# Fitting a helical minibinder to a cupin surface

The target, a cupin from Oxalobacteraceae, posed a problem of mixed chemistry. Greasy valines and a tyrosine on its strands lay beside a helix bearing both leucines and acidic side chains, and next to both ran a loop with exposed backbone groups. A binder had to cover the nonpolar surface without depriving the polar atoms of hydrogen bond partners.

Target sequence: MDQALTTTSTKQEPAESGFFNVQPSREQIFDLEEHLRSMPQVEMPVTNHFSHGVYGRELLIPAGSVLTGHIHKFTNMNVLLEGEMSVSTEDGVQRVGAGFVVVSPPGTKRVAYAHTDCRWLTVHGTNETDIDAIEREFVVHTEQEYLAFRETQQLLKGE

Starting sequence of the 86-residue minibinder: EESEEEEEKNFFLLLFLTVIKKFVDNLNEKGEDDISEEQREIFERFVRSFARVVFDDLEDGDILELILNLKGGRRFRLRLRLPPPK

Predicted structure:
Amino acid sequence: MDQALTTTSTKQEPAESGFFNVQPSREQIFDLEEHLRSMPQVEMPVTNHFSHGVYGRELLIPAGSVLTGHIHKFTNMNVLLEGEMSVSTEDGVQRVGAGFVVVSPPGTKRVAYAHTDCRWLTVHGTNETDIDAIEREFVVHTEQEYLAFRETQQLLKGE
Amino acid sequence: EESEEEEEKNFFLLLFLTVIKKFVDNLNEKGEDDISEEQREIFERFVRSFARVVFDDLEDGDILELILNLKGGRRFRLRLRLPPPK
Repeated sequence: MDQALTTTSTKQEPAESGFFNVQPSREQIFDLEEHLRSMPQVEMPVTNHFSHGVYGRELLIPAGSVLTGHIHKFTNMNVLLEGEMSVSTEDGVQRVGAGFVVVSPPGTKRVAYAHTDCRWLTVHGTNETDIDAIEREFVVHTEQEYLAFRETQQLLKGE
Repeated sequence: EESEEEEEKNFFLLLFLTVIKKFVDNLNEKGEDDISEEQREIFERFVRSFARVVFDDLEDGDILELILNLKGGRRFRLRLRLPPPK
């Protein structure tokens, strides 16, 4: 790997000026996502769980997968049920195993890599059982859609 | 232990190389003539975008050349000018 890279002559530590950012920008994550969508899709089976007032979306992620998360309109809870995954967070990339729990703020956009087969659970508060209705309620697909949602929320606050 | 910056850099390098490997596998399966102009542009945008994450000595206007070795001795080449950051 190192010999194939050929361009690792620079220091490991970036300049103090902040000229270089280690984490990808939101735009860079969307560029990656667009590419991933243009490629043959890897099957990631979904199991849906319903309880009183709660919906859980369980995703099986094959080892070696690179994936991006959807933007959610509301805070949501995520649990890694099985496997080992590297996930981008506000505090940097974390390599996590089964038992990992993270609460994602509205608008979060993540990248991840599955080191093993993984089971990932996302939990939402809702009494809705129609999956399409749930998706429309909680998920947006573009930055523009998210910003439009935020603008609507500000108008409802009467600001 | 290893520095947090080094671990993050290794992760994004792994991610970048994994995406490129999957693209190579797809080219080997379908051949270059089967890749639409749109898909080529999307891949080029990704490469320009993420090269700055992976390689820390790239500057605006630099030329990035990517050469992918395919089955049968074929090569897929990209020569990309890096735009200013947005």

All structures and binding effects described here came from computation, not experiment.

The starting binder used two helices. From the first, Phe11, Phe12, Leu15 and Val19 lay across target residues including Pro24, Val66, Val93 and Val111. From the second, Ile42, Phe43, Phe46 and Phe50 lined the target's helix. Each round mutated the current lead, the best binder up to that point, and was judged against it.

## Along the target's helix

Round 1 changed valine 19 to isoleucine and isoleucine 42 to arginine, and the variant was predicted to bind much worse. Position 19 traded target His35 for Leu32, which the binder's Leu15 stopped touching. Arg42 hydrogen-bonded to the backbone of target Glu34 but gave up the isoleucine's packing against His35 and Ser38. The new polar contact may have been poor compensation for the disturbed fit, and the starting design remained the lead.

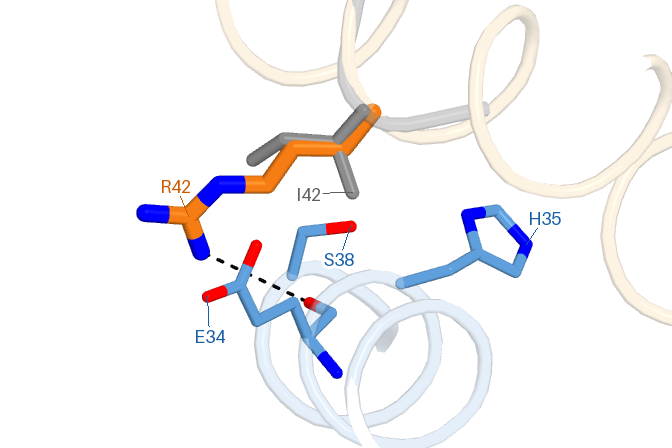
Isoleucine 42 to arginine beside target Glu34, His35 and Ser38, with the old side chain gray, the new one orange and target residues blue. The close-ups each come from a single predicted structure, whose polar contacts are dashed; the text follows the consensus of the predictions, so the two can differ.

Round 2 tried valine 19 to arginine alone, which was predicted to diminish binding sharply. Valine had nestled against target His35 and Val66, whereas the variant found no reliable binding position. A long, charged side chain probably had neither room nor enough water there. The mutation was dropped.

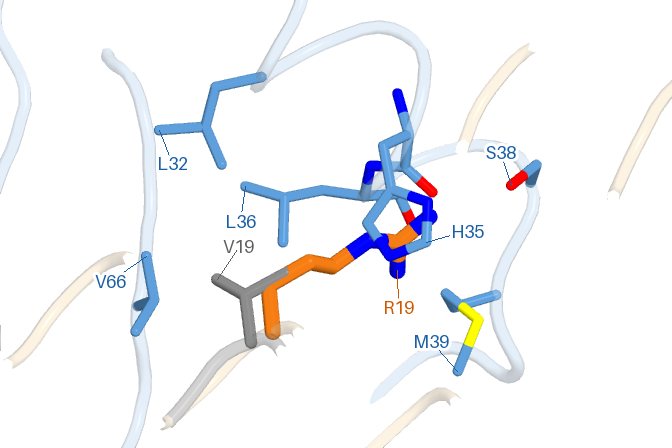
Valine 19 to arginine among target Leu32, His35, Leu36 and Val66.

## Around the target's Pro24 loop

In round 3, phenylalanine 12 to tyrosine was predicted to boost binding. The ring kept target Pro24 and Val93 and exchanged Gln23 for Val22 as the binder shifted, while the binder's Glu8 lost a hydrogen bond to the target backbone. Tyrosine's hydroxyl may have suited this polar border, although it formed no clear hydrogen bond in this model. The variant became the current lead.

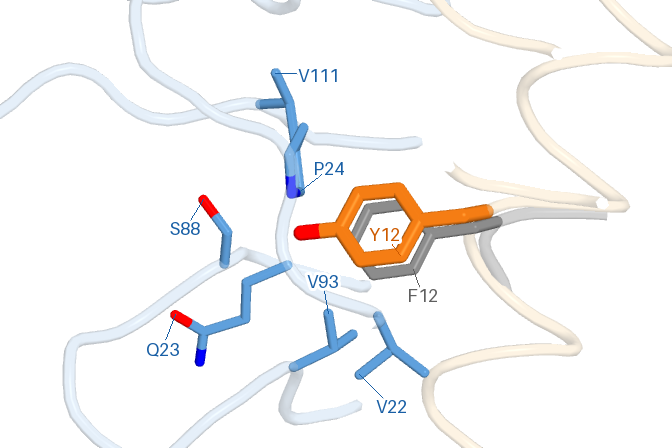
Phenylalanine 12 to tyrosine near target Val22, Gln23, Pro24 and Val93.

Round 4 combined lysine 9 to arginine, leucine 13 to arginine, phenylalanine 50 to tryptophan and valine 53 to asparagine. The result was predicted to bind better. Trp50 preserved the packing on target Pro24, Gln28 and Leu32 and added a hydrogen bond to Gln28's backbone. Asn53 replaced valine's packing with hydrogen bonds to target Gln28 and the backbone of Asn21 and Val22. Positions 9 and 13 had little or no target contact, and the binder shifted again. Satisfying the target's polar groups was a plausible explanation, but no mutation was isolated. All four were carried forward.

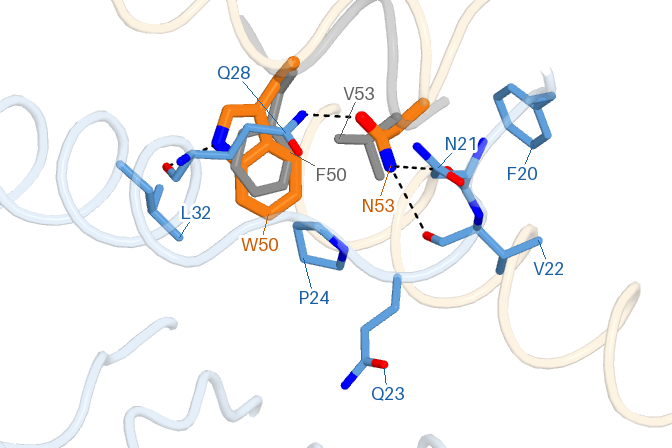
Phenylalanine 50 to tryptophan and valine 53 to asparagine near target Asn21, Val22, Pro24, Gln28 and Leu32.

## The binder's first strand and second helix

Leucine 66 to alanine, in round 5, left predicted binding about the same. This binder strand position went from packing on target Leu5 to merely grazing it, while polar contacts appeared elsewhere with target Gln3 and Lys11. Those may have offset the loss, or the leucine may have mattered little. The lead was unchanged.

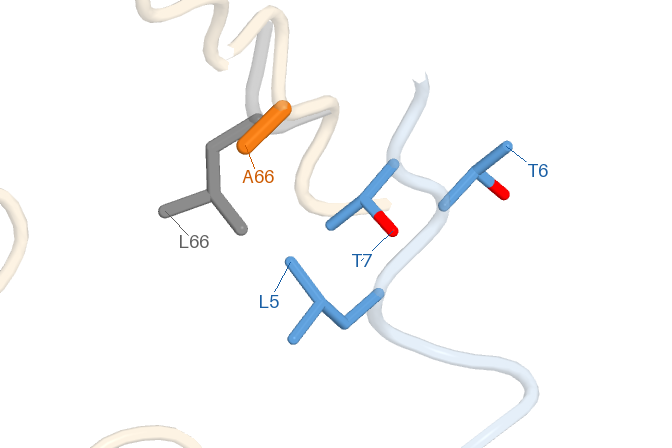
Leucine 66 to alanine beside target Leu5, Thr6 and Thr7.

Round 6 introduced phenylalanine 43 to leucine, phenylalanine 46 to tyrosine, arginine 52 to leucine and leucine 66 to lysine. Together they were predicted to diminish binding greatly, and no dependable complex emerged. Phe43 had rested on target His35, and Phe46 on Asp31, Leu32 and His35, while the other two positions were peripheral. Removing one ring and adding a hydroxyl to its neighbor could have spoiled this close fit. None was kept.

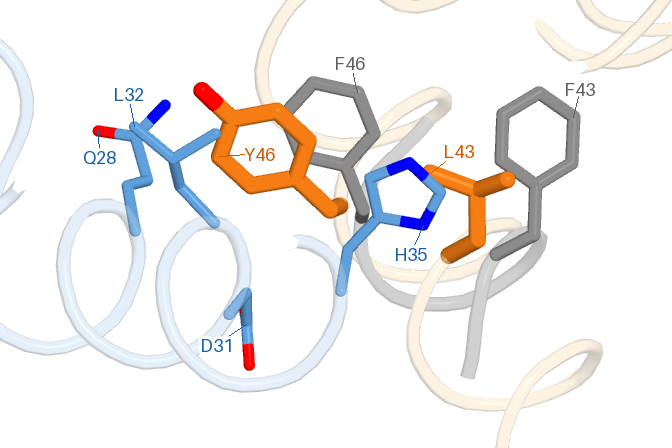
Phenylalanine 46 to tyrosine and phenylalanine 43 to leucine near target Asp31, Leu32 and His35.

With arginine 52 to serine and isoleucine 63 to methionine, round 7 was predicted to bind about as well as the lead. The binder moved, but neither position had more than a glancing target contact before or after, which likely explained the tolerance. The lead stayed.

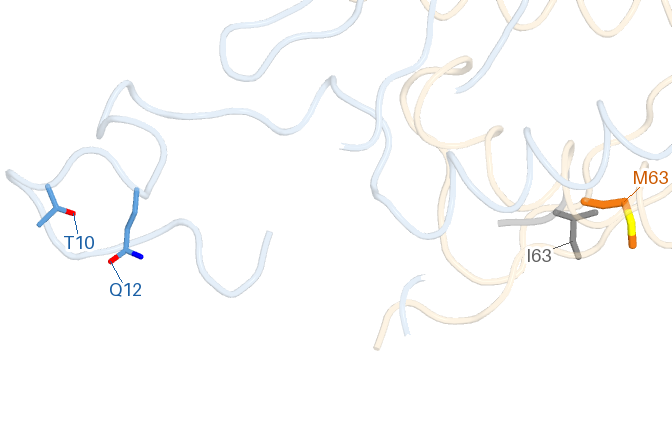
Isoleucine 63 to methionine near target Thr10 and Gln12.

Round 8 made four mutations: arginine 9 to lysine, phenylalanine 46 to valine, phenylalanine 55 to tryptophan and leucine 64 to proline. This design was predicted to bind far worse and was set aside. Val46 reached the same target residues as the ring had, but with less surface, and the binder's Ile42 and Ser49 each lost a packing contact. Trp55 picked up target Thr7 as Pro64 let it go, and Lys9 made no lasting contact. Thinner packing could have been responsible, as could proline, which lacks the backbone NH used in strand pairing.

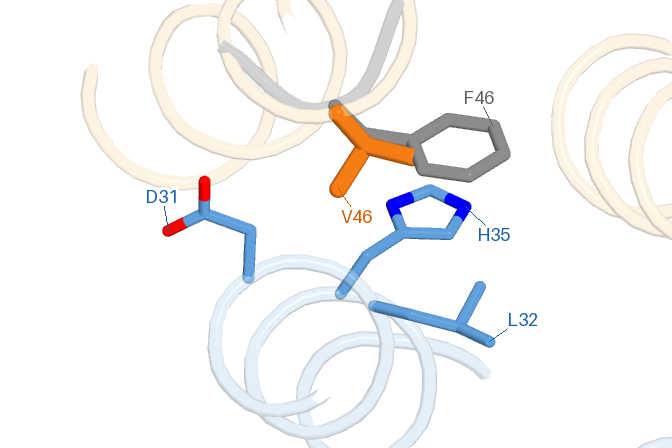
Phenylalanine 46 to valine against target Asp31, Leu32 and His35.

In round 9, glutamate 59 to serine with leucine 64 to lysine was predicted to bind worse. The first removed a salt bridge to target Lys11, and the second removed packing on target Thr7. The binder shifted, and its Asn53 lost one backbone hydrogen bond. These outlying contacts may have helped steady the complex, so far as a paired change could show. Both mutations were discarded.

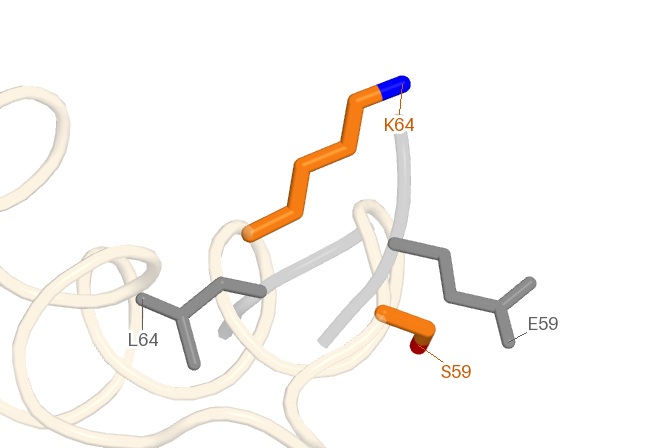
Leucine 64 to lysine and glutamate 59 to serine, with no target residue close enough to draw.

Round 10 paired leucine 17 to proline with glutamate 59 to aspartate, and predicted binding fell steeply. The variant had no trustworthy placement and was dropped. Leu17 had only brushed target Leu5, but proline could have broken the first helix, which carried much of the interface. The shorter aspartate might also have struggled to reach target Lys11.

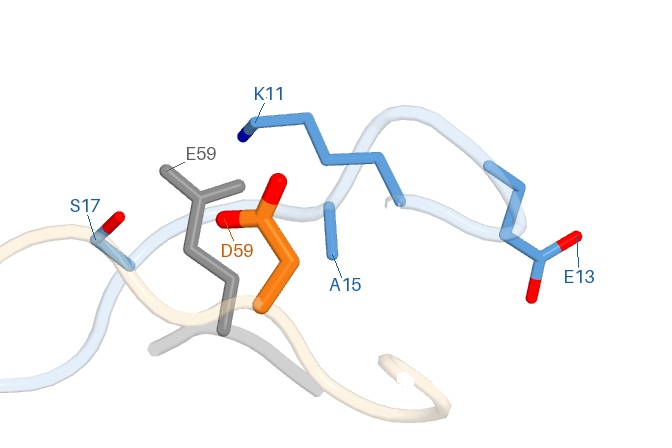
Glutamate 59 to aspartate near target Lys11, Glu13, Ala15 and Ser17.

## The target's strands and the rim of the site

Round 11 tested phenylalanine 11 to glutamate, asparagine 26 to glycine, arginine 52 to leucine and asparagine 53 to arginine. The set was predicted to diminish binding severely. Glu11 hydrogen-bonded to target Ser86 and still touched Val93, but lost Tyr113. Gly26 lost target Met39 and Pro40, and Leu52 made no stable contact. Arg53 kept the bond to target Gln28 and moved its backbone bonding to Gln23. A charge on the greasy strand surface and a helix-loosening glycine were both plausible causes. The lead stood.

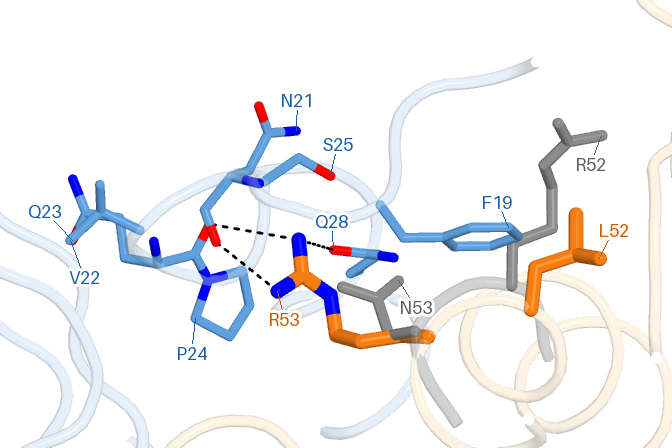
Asparagine 53 to arginine and arginine 52 to leucine near target Val22, Gln23, Pro24 and Gln28.

Glycine 61 to tyrosine, in round 12, made no real difference to predicted binding and was not adopted. Where glycine had hardly met the target, tyrosine packed on Ser9 and Thr10 and hydrogen-bonded to Ser9's backbone, while the binder's Asn53 lost its bond to target Asn21. Extra contact at the periphery did not guarantee a gain.

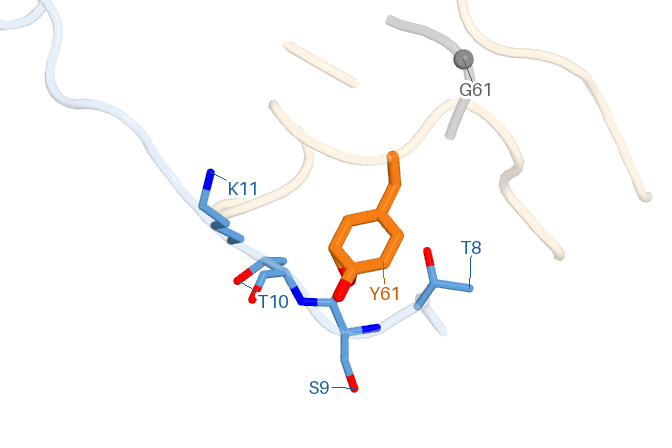
Glycine 61 to tyrosine beside target Thr8, Ser9, Thr10 and Lys11.

Round 13 brought isoleucine 20 to valine, isoleucine 42 to leucine, asparagine 53 to glutamine and lysine 86 to arginine. Predicted binding held roughly level. Leu42 retained target Glu34 and His35 but not Ser38, and Gln53 kept the hydrogen bond to target Gln28 without those to the loop backbone. Positions 20 and 86 stayed clear of the target. Conserving each side chain's character appeared sufficient, and the lead did not change.

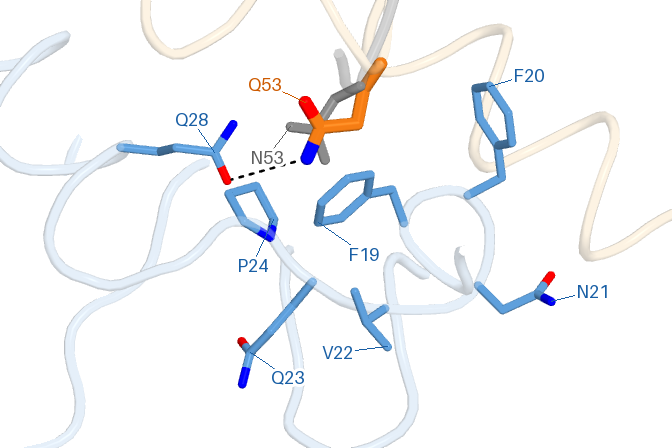
Asparagine 53 to glutamine near target Asn21, Val22 and Gln28.

The round 14 variant carried phenylalanine 43 to methionine, leucine 58 to aspartate, leucine 64 to tyrosine and glutamate 65 to proline, and was predicted to bind worse. Met43 still lay on target His35, but Tyr64 lost target Thr7, and neither Asp58 nor Pro65 engaged the target. The lost ring or a distorted binder strand could have accounted for the decline. These mutations were left behind.

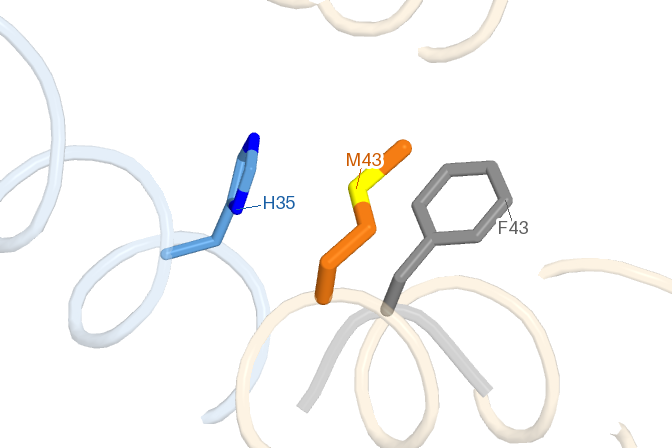
Phenylalanine 43 to methionine against target His35.

## Along the binder's first helix

Round 15 joined leucine 17 to arginine with lysine 86 to arginine, a pair predicted to boost binding. Neither arginine touched the target steadily. Elsewhere, the binder's Tyr12 left target Val22 and gained hydrogen bonds to Gln28 and the backbone of Gln23, while Phe11 traded target Tyr113 for Pro24. Arginine at 17, unlike proline, suits a helix, but the contacts did not explain how either mutation caused this rearrangement. The variant became the current lead.

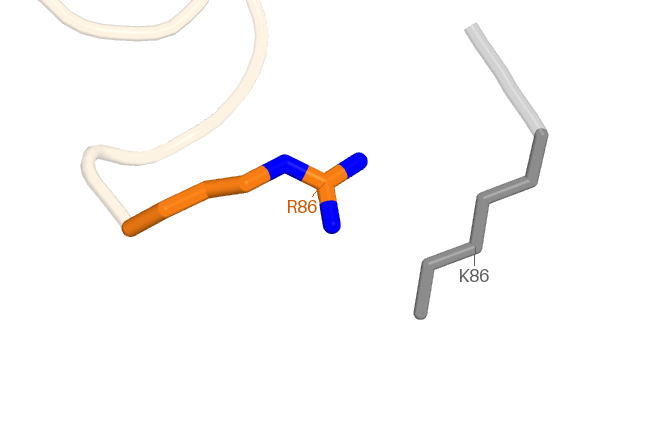
Lysine 86 to arginine, with no target residue near enough to show.

Round 16 tried isoleucine 20 to valine by itself, with essentially no effect on predicted binding. Neither side chain had a lasting target contact, so trimming one carbon probably mattered little. Isoleucine was retained.

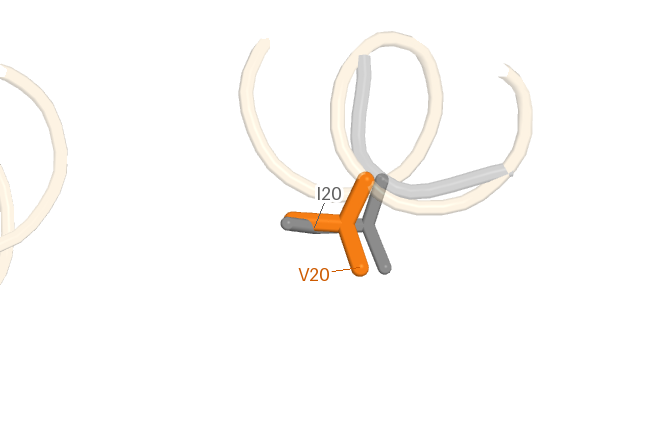
Isoleucine 20 to valine, with no target residue in drawing range.

In round 17, tyrosine 12 to tryptophan was predicted to bind about equally well. The binder shifted, and the larger ring gave up tyrosine's hydrogen bonds to pack on target Val22, Pro24, Ser88, Val93 and Val111. Broader packing seemed to balance the lost polar contacts. Tyrosine stayed.

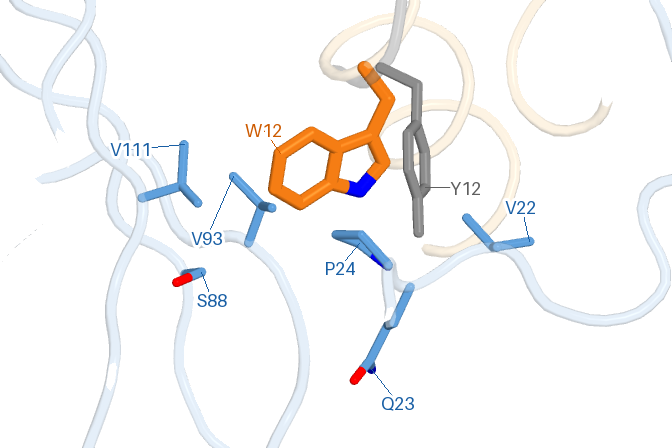
Tyrosine 12 to tryptophan among target Val22, Pro24, Ser88, Val93 and Val111.

Round 18 changed glutamate 1 to arginine, leucine 15 to lysine, valine 19 to isoleucine and phenylalanine 43 to valine. The variant was predicted to bind much worse, with no credible docked arrangement. Glu1 had been away from the target, but Leu15 had covered target Val66, Val111 and Tyr113, where burying a charge would be costly. Added bulk at 19 and the loss of the ring on target His35 may also have contributed. Nothing was carried forward.

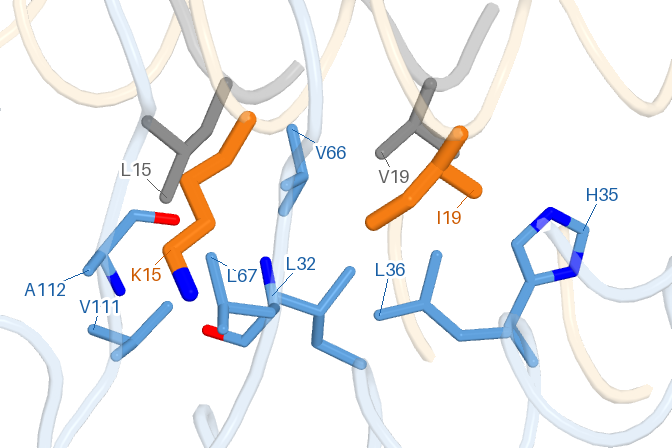
Leucine 15 to lysine and valine 19 to isoleucine near target Leu32, His35, Val66 and Val111.

## What the target wants from a binder

The best design overall came from round 15. It carried Arg9, Tyr12, Arg13, Arg17, Trp50, Asn53 and Arg86, had a confidently modelled interface, and was predicted to bind far better than the start.

Final sequence: EESEEEEERNFYRLLFRTVIKKFVDNLNEKGEDDISEEQREIFERFVRSWARNVFDDLEDGDILELILNLKGGRRFRLRLRLPPPR

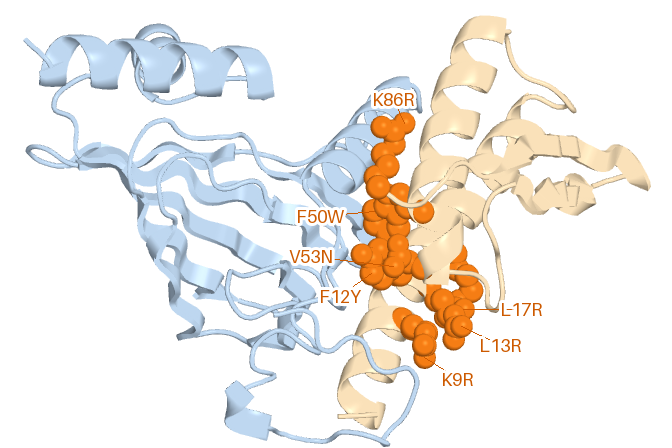
The whole final complex, with the target pale blue, the binder pale orange and side chains that differ from the start as orange spheres.

The predictions favored a nonpolar center. The binder's Phe11 and Leu15 covered the target's strands around Val66, Val93, Val111 and Tyr113, with a small valine nearby at 19. Along the target's helix, the favored designs had isoleucine or leucine at 42 and phenylalanines at 43 and 46, flanked by Arg45 pairing with target Glu34 and Ser49 bonding to target Asp31.

Near target Pro24 and Gln28, the predictions favored side chains that could both pack and hydrogen-bond: tyrosine at 12, where tryptophan did about as well through packing, and tryptophan at 50 together with an amide at 53.

The clearest thing to avoid was arginine at 19. Evidence from combined mutations also argued against charges at 11, 15 or 42, smaller side chains at 43 or 46, loss of Leu64, and proline within the binder's helices or strands.